Researcher: The target is a pseudouridine synthase from Brachyspira: MRLNKYIASLNIASRREADNLIKDGKVKVNGEIILNPATQVSETDKVECDKDEKNKIYIKLNKPRGYVVSTNKDEGKTIYELLNNKLKGVYPVGRLDKDSNGLILLTNDGVFAKKIIGENSNCEKEYYVKVNDNIPDGALKKLEYGISLDGKKLKPAKTKRITKNSFNIILTEGRNRQIRRMCEKVGFEVIILKRLRINNIFLNELKEGKFEYLTKEEINCIMEI

The starting design is a 63-residue minibinder: SEIARLAAEEERLDALLLEQYQELMRKLARGLRGTPEYLALLAEQTRTMAQWRAVGDKRKALQ

In silico complex, binder last:
Amino acid sequence: MRLNKYIASLNIASRREADNLIKDGKVKVNGEIILNPATQVSETDKVECDKDEKNKIYIKLNKPRGYVVSTNKDEGKTIYELLNNKLKGVYPVGRLDKDSNGLILLTNDGVFAKKIIGENSNCEKEYYVKVNDNIPDGALKKLEYGISLDGKKLKPAKTKRITKNSFNIILTEGRNRQIRRMCEKVGFEVIILKRLRINNIFLNELKEGKFEYLTKEEINCIMEI
Amino acid sequence: SEIARLAAEEERLDALLLEQYQELMRKLARGLRGTPEYLALLAEQTRTMAQWRAVGDKRKALQ
Repeated sequence: MRLNKYIASLNIASRREADNLIKDGKVKVNGEIILNPATQVSETDKVECDKDEKNKIYIKLNKPRGYVVSTNKDEGKTIYELLNNKLKGVYPVGRLDKDSNGLILLTNDGVFAKKIIGENSNCEKEYYVKVNDNIPDGALKKLEYGISLDGKKLKPAKTKRITKNSFNIILTEGRNRQIRRMCEKVGFEVIILKRLRINNIFLNELKEGKFEYLTKEEINCIMEI
Repeated sequence: SEIARLAAEEERLDALLLEQYQELMRKLARGLRGTPEYLALLAEQTRTMAQWRAVGDKRKALQ
């Protein structure tokens, strides 16, 4: 099958668009750029088309406390106030509470979003947690297993103590206000909750209130989940 | 008192744990995971945590 016909059969582009993408060097077959639209391909060949990649946006934001994660700009002070007008059409991937801070992702790519927040995701989310009092090691162990929310047992978590009243926690799920409710179950109130990491994506030197585009490596690692 | 001295040492060690954690996070942000400098700081934090636990245990035993 001709490469241009193959691309058109996938509903990626019209046949004329496929010709232009190929001639512009935006199509790879088995990792090689192919410039001839008549190149023969089969269903076992890996065909990659750069058109969708050019239209996709992937950013990370270091969310301050006090901003609402909402697509409804009428809800007052939302995270969209921290973005510029060139990022139209992006939506948050998951949520952070208004009084939580740290890493949140935004994209217009539903496949990327589903990899992170989908029901069967193995995507790790790591948080720094400070509570209102000295938390015993026994309470940290209870956070790792044995807690139920909404009548359903949580997946195992990992904790690492930082100070007498602070620890990191790694989750692979994100129920509503999950960490806050988990800490309440063991007798503690969360006073600082900051998301540090989503899988391979970190804040790094990104200042509070600022955003930046994800690297190709960051995107690819998420897409490979 | 000895209890007050141990409580003050616990607070000093707790503040040091936080400082060490923050430096570990800065090293991770610069891609220094697994380097000798990162591993040395991680080991130092482990030793500080053990000291914090020991001082705390001693204070509790006096109460």

Where do they meet?

Modeller: Every structure and outcome here is a computed prediction, not a measurement. The site centers on target strand residues K160 to T163 and the following loop residue K164, along with Y128 and N168. Target D137, in a helix, and loop residues F202, N204 and E205 also belong to it. The binder lays two helices across this surface. Each step makes one mutation in the parent, the best design so far.

Researcher: What does L18R do?

Modeller: It is computed to be strongly unfavorable. Binder L18, in helix 1, rests against target T163, and with arginine no reliable complex is predicted. A long, charged side chain probably fits poorly there, especially beside target K164.

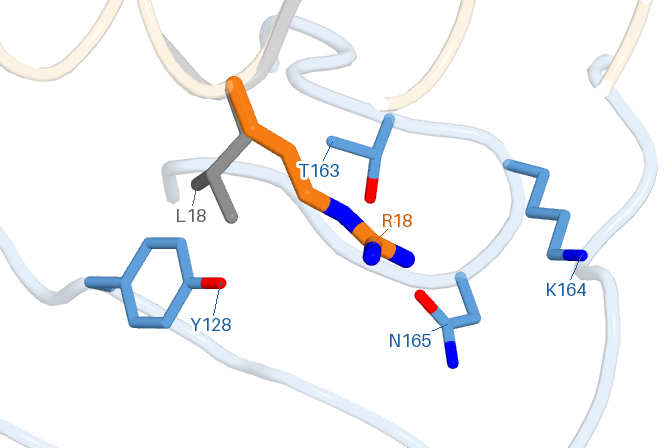
L18R overlaid on the parent's pose, with the old side chain in gray, the new one in orange, and target Y128, T163, K164 and N165 in blue. The close-ups each come from a single predicted structure, whose polar contacts are dashed; some don't hold up in repeat predictions, and the text doesn't count them.

Researcher: And E11T?

Modeller: This is computed to be strongly favorable, and it becomes the parent. Binder E11, in helix 1, forms a salt bridge with target K164, whereas threonine makes no lasting contact. The contacts don't explain the gain, but the salt bridge is evidently dispensable.

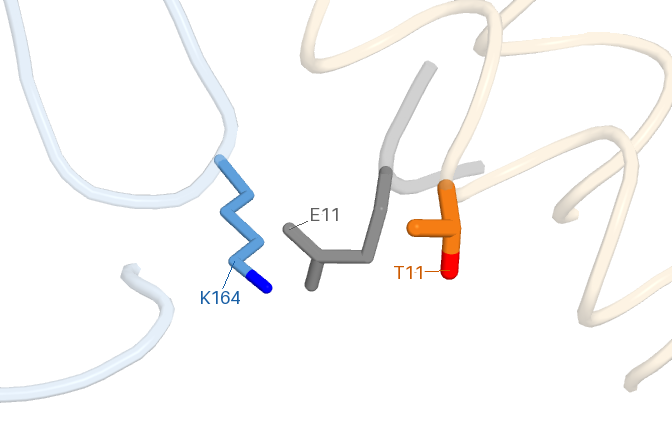
E11T beside target K164.

Researcher: How does Y21R fare?

Modeller: It is computed to be highly unfavorable. Binder Y21, in helix 1, lies against target Y128 and I162 and hydrogen-bonds to N168. With arginine, the binder's placement becomes uncertain. Arginine can donate hydrogen bonds, but presumably cannot replace a rigid ring holding a hydroxyl in position.

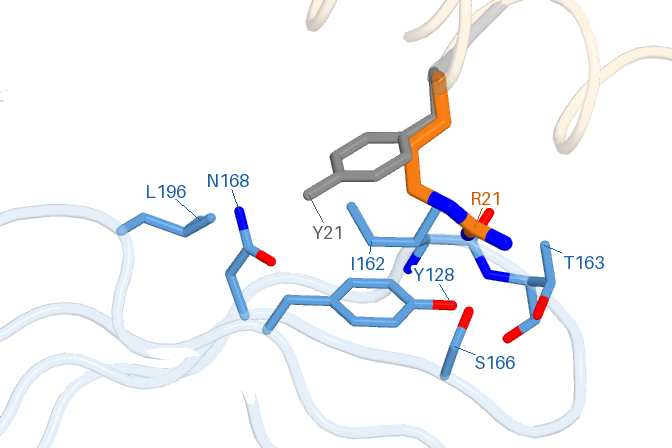
Y21R on the parent's pose, among target residues including Y128, I162 and N168.

Researcher: What about L18F?

Modeller: That step is computed to be very unfavorable. Leucine's contact with target T163 gives way to an unresolved binding mode. Since both phenylalanine and arginine fail, the position probably depends on leucine's size and shape, and hydrophobicity alone is not enough.

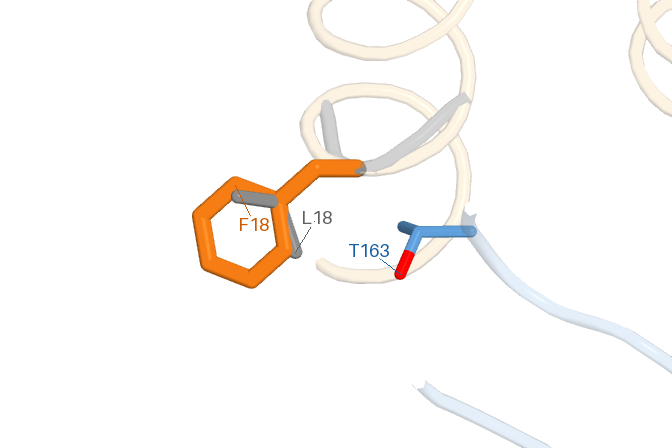
L18F overlaid on the parent's pose, next to target T163.

Researcher: What happens with Y21L?

Modeller: It is computed to be unfavorable by a wide margin, and no dependable pose emerges. Leucine is nonpolar but shorter than tyrosine, so it may not span target Y128 and I162, and its side chain cannot hydrogen-bond to N168.

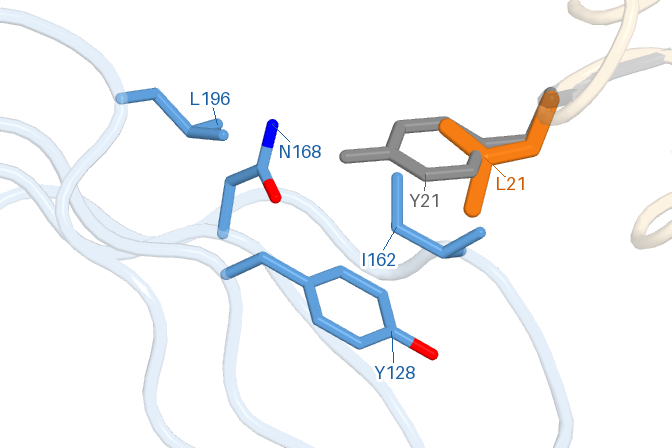
Y21L on the parent's pose, with target Y128, I162, N168 and L196.

Researcher: And A29N?

Modeller: The mutation is computed to be strongly unfavorable. In this parent, binder A29, late in helix 1, makes a backbone-to-backbone hydrogen bond with target E205. The asparagine variant cannot be placed with confidence. Such a bond brings the two chains close, which may leave little room beyond a methyl group.

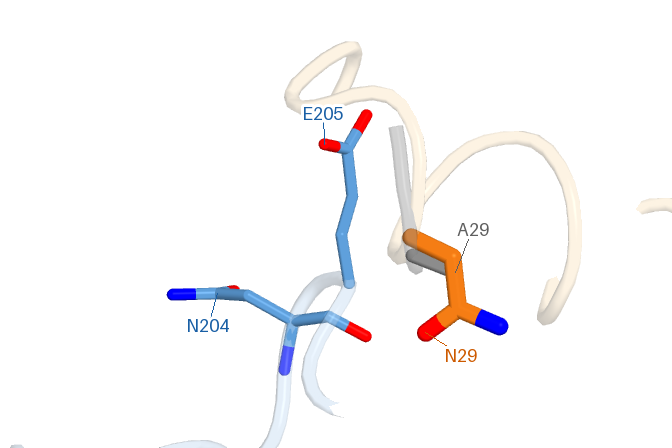
A29N superimposed on the parent's pose, near target N204 and E205.

Researcher: What does R33W give?

Modeller: It is computed to be unfavorable. Binder R33, in the loop between the helices, leans on target F202. The variant adopts a different pose, in which tryptophan contacts target Y91, V93, T107, N108, G110 and A113 and hydrogen-bonds to the T107 backbone. A large exposed aromatic may draw the binder toward another patch, and those new contacts do not add up to a better design.

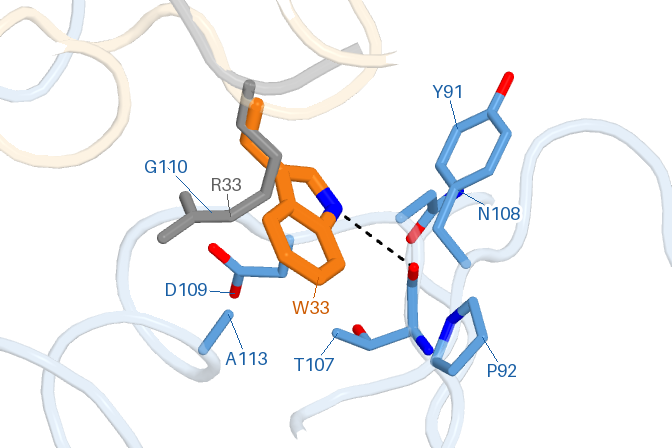
R33W with the parent laid onto the new pose, near target residues including Y91, T107, N108 and A113.

Researcher: How about A29H?

Modeller: Histidine is computed to be highly unfavorable. The parent has its backbone bond to target E205, while the variant settles into no well-defined arrangement. As with asparagine, crowding is a plausible cause.

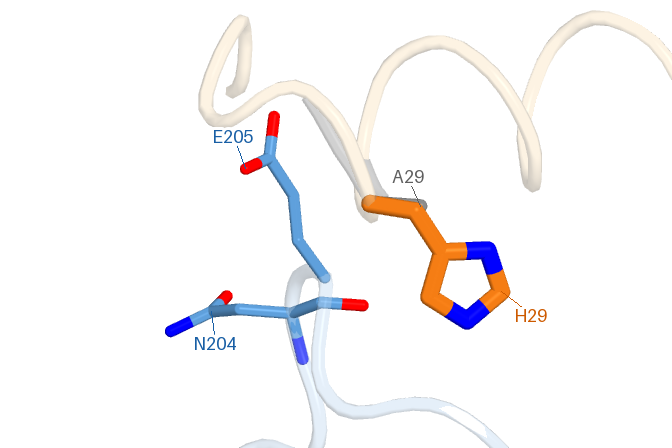
A29H on the parent's pose, beside target N204 and E205.

Researcher: And A29E?

Modeller: It too is computed to be strongly unfavorable, leaving the complex uncertain. Glutamate could repel target E205, alanine's backbone partner, but size is the simpler inference because it covers all three replacements.

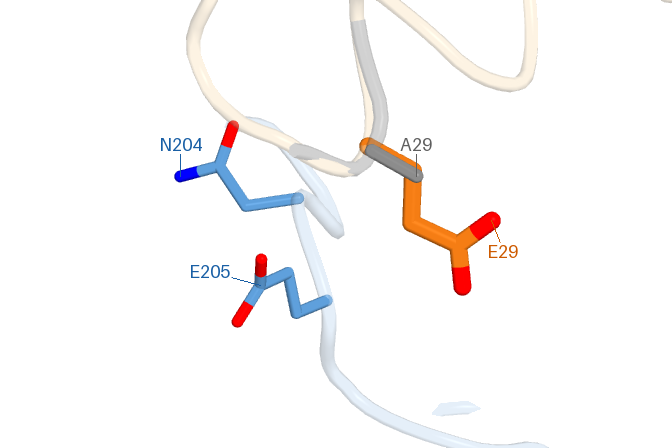
A29E overlaid on the parent's pose, with target N204 and E205.

Researcher: What comes of D14L?

Modeller: This step is computed to be very unfavorable. Binder D14, in helix 1, sits against target T163 and K164 and hydrogen-bonds to the K164 backbone. With leucine there is no trustworthy pose. Its side chain is similar in size but can neither accept that bond nor complement the nearby lysine's charge, which likely accounts for the loss.

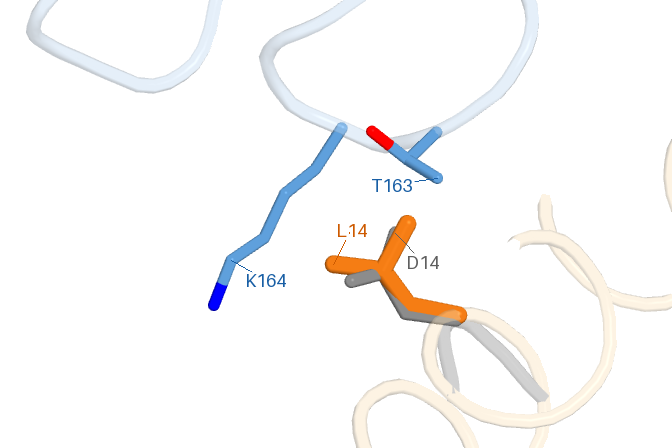
D14L on the parent's pose, next to target T163 and K164.

Researcher: How does L17G compare?

Modeller: It is computed to be favorable, so the parent is now E11T+L17G. Binder L17, in helix 1, only grazes target I162 and T163, and glycine just brushes I162. New contacts appear elsewhere: binder L28 meets target F202, binder Q45 hydrogen-bonds to the target I162 backbone, and binder M49 reaches target T163. Glycine usually costs helix stability, but removing this side chain may let both helices settle better on the target.

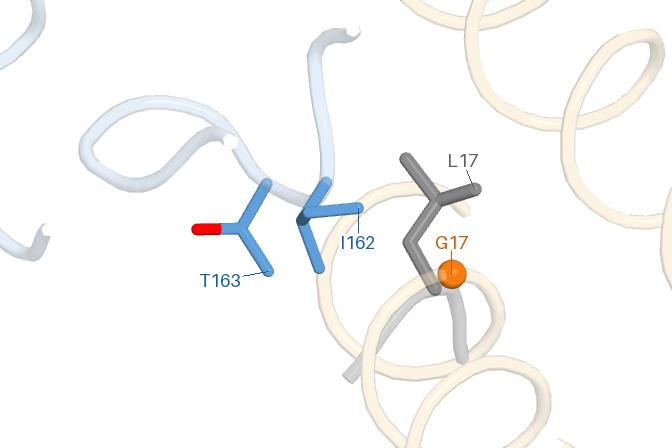
L17G beside target I162 and T163.

Researcher: What about Y21F?

Modeller: It is computed to be strongly unfavorable. The parent's tyrosine contacts target Y128, I162 and N168, with a hydrogen bond to N168, while the phenylalanine variant has no reliable placement. Only the hydroxyl is removed, which points to that hydrogen bond as important.

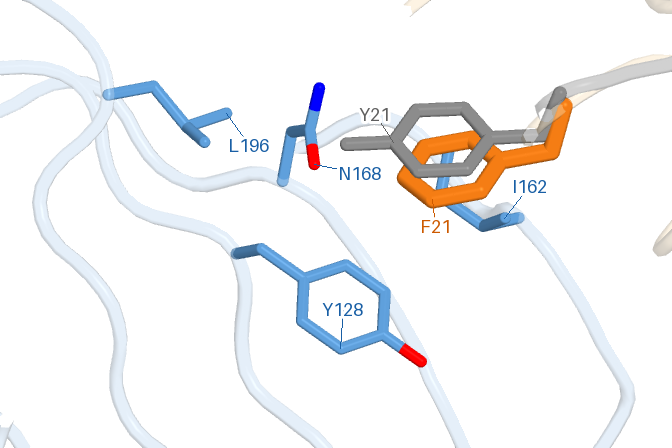
Y21F superimposed on the parent's pose, among target Y128, I162, N168 and L196.

Researcher: And S1Q?

Modeller: That is computed to be about neutral, and the parent keeps serine. Neither residue makes a persistent target contact from the binder's N-terminus, which fits the lack of effect.

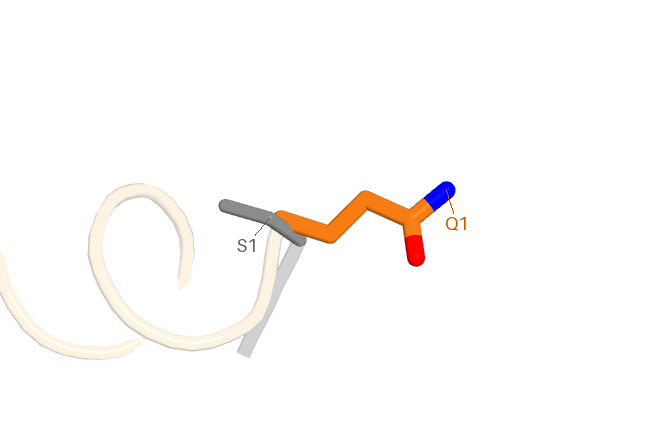
S1Q, with no target residue close enough to be drawn.

Researcher: How does T46Y turn out?

Modeller: It is computed to be very unfavorable. Binder T46, in helix 2, has only a glancing contact with target K160, and the tyrosine variant yields no dependable complex. A light contact need not mean spare room, and the bulky ring may crowd the target strand.

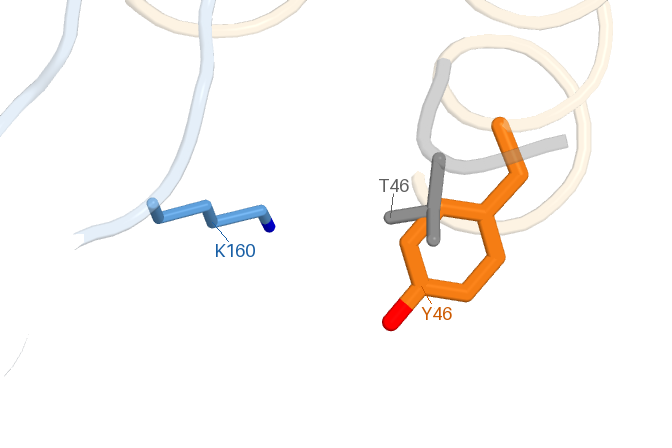
T46Y near target K160.

Researcher: What does Y21L do in the current parent?

Modeller: Again it is computed to be highly unfavorable. Without tyrosine's packing against target Y128, I162 and N168, and its bond to N168, the pose is undetermined. L17G does not appear to relax this requirement.

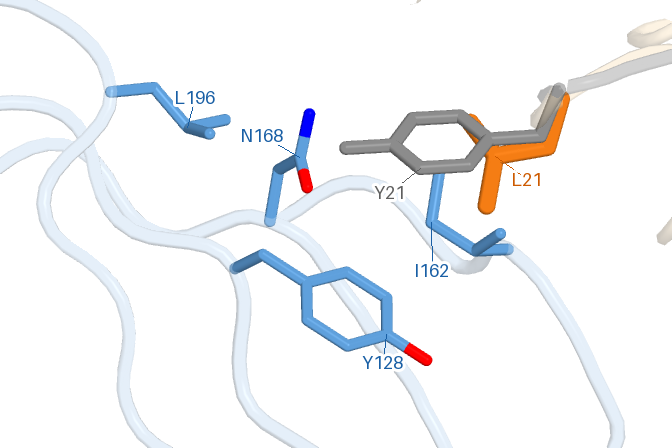
Y21L overlaid on the parent's pose, with target Y128, I162, N168 and L196.

Researcher: What about M49Q?

Modeller: This mutation is computed to be unfavorable. Binder M49, in helix 2, lies across target R161, I162 and T163, while glutamine keeps only R161. Binder D14 gains a contact with target T163, but binder Q45 loses its hydrogen bond to the target I162 backbone. Methionine's flexible, nonpolar chain probably covers this strand better than a polar amide of similar length.

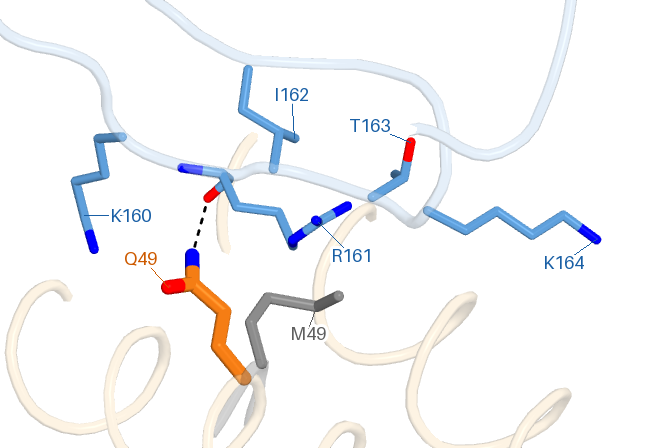
M49Q beside target K160, R161, I162, T163 and K164.

Researcher: And L28Q?

Modeller: The step is computed to be favorable, and it is carried forward. At binder position 28, in helix 1, both leucine and glutamine rest against target F202, so the contacts don't explain the gain. Glutamine may suit a partly exposed position better while still touching the ring.

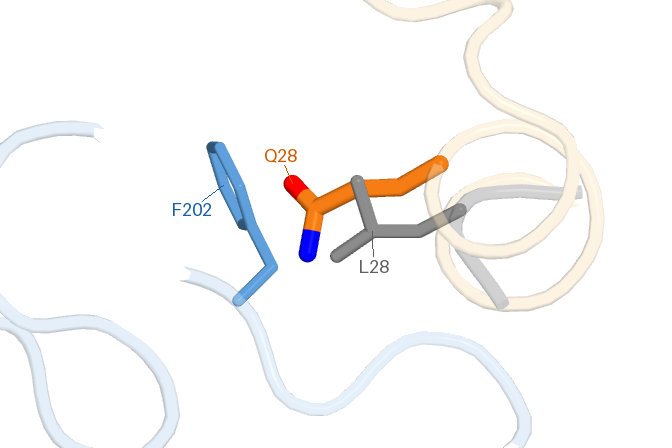
L28Q next to target F202.

Researcher: Which design is best overall?

Modeller: E11T+L17G+L28Q, which is computed to be strongly favorable relative to the start and has a confidently predicted interface. Its sequence is: SEIARLAAEETRLDALGLEQYQELMRKQARGLRGTPEYLALLAEQTRTMAQWRAVGDKRKALQ

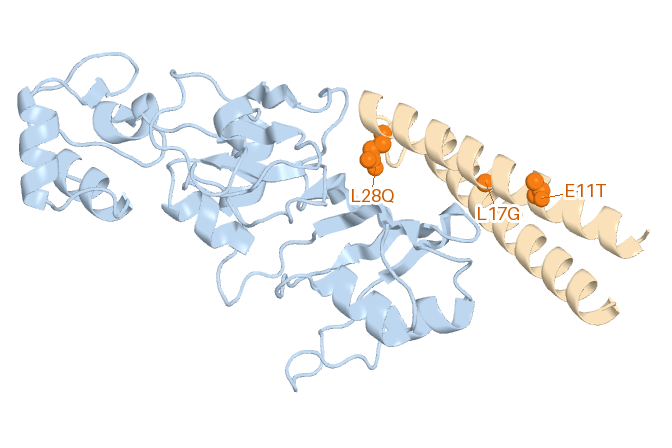
The final complex, with the target in pale blue, the binder in pale orange, and the E11T+L17G+L28Q changes as orange spheres.

Researcher: What does this target want from a binder?

Modeller: The predictions favor a close fit along target K160 to K164. On binder helix 1, that means aspartate at 14 to bond with the target K164 backbone, leucine at 18 against target T163, and tyrosine at 21, with its ring on target Y128 and I162 and its hydroxyl toward N168. On helix 2, they favor methionine at 49 across the strand. Binder L42, Q45, T46 and W52 add contacts along the same stretch, and binder R53 forms a salt bridge with target D137, though of these only T46 is tested by a mutation.

Around that core, the predictions prefer threonine to glutamate at binder position 11, glycine to leucine at 17, and glutamine to leucine at 28, with a small alanine kept at 29 near target N204 and E205. They argue against larger side chains at binder positions 18, 29 and 46, leucine at 14, tryptophan at 33, glutamine at 49, and losing the tyrosine hydroxyl at 21.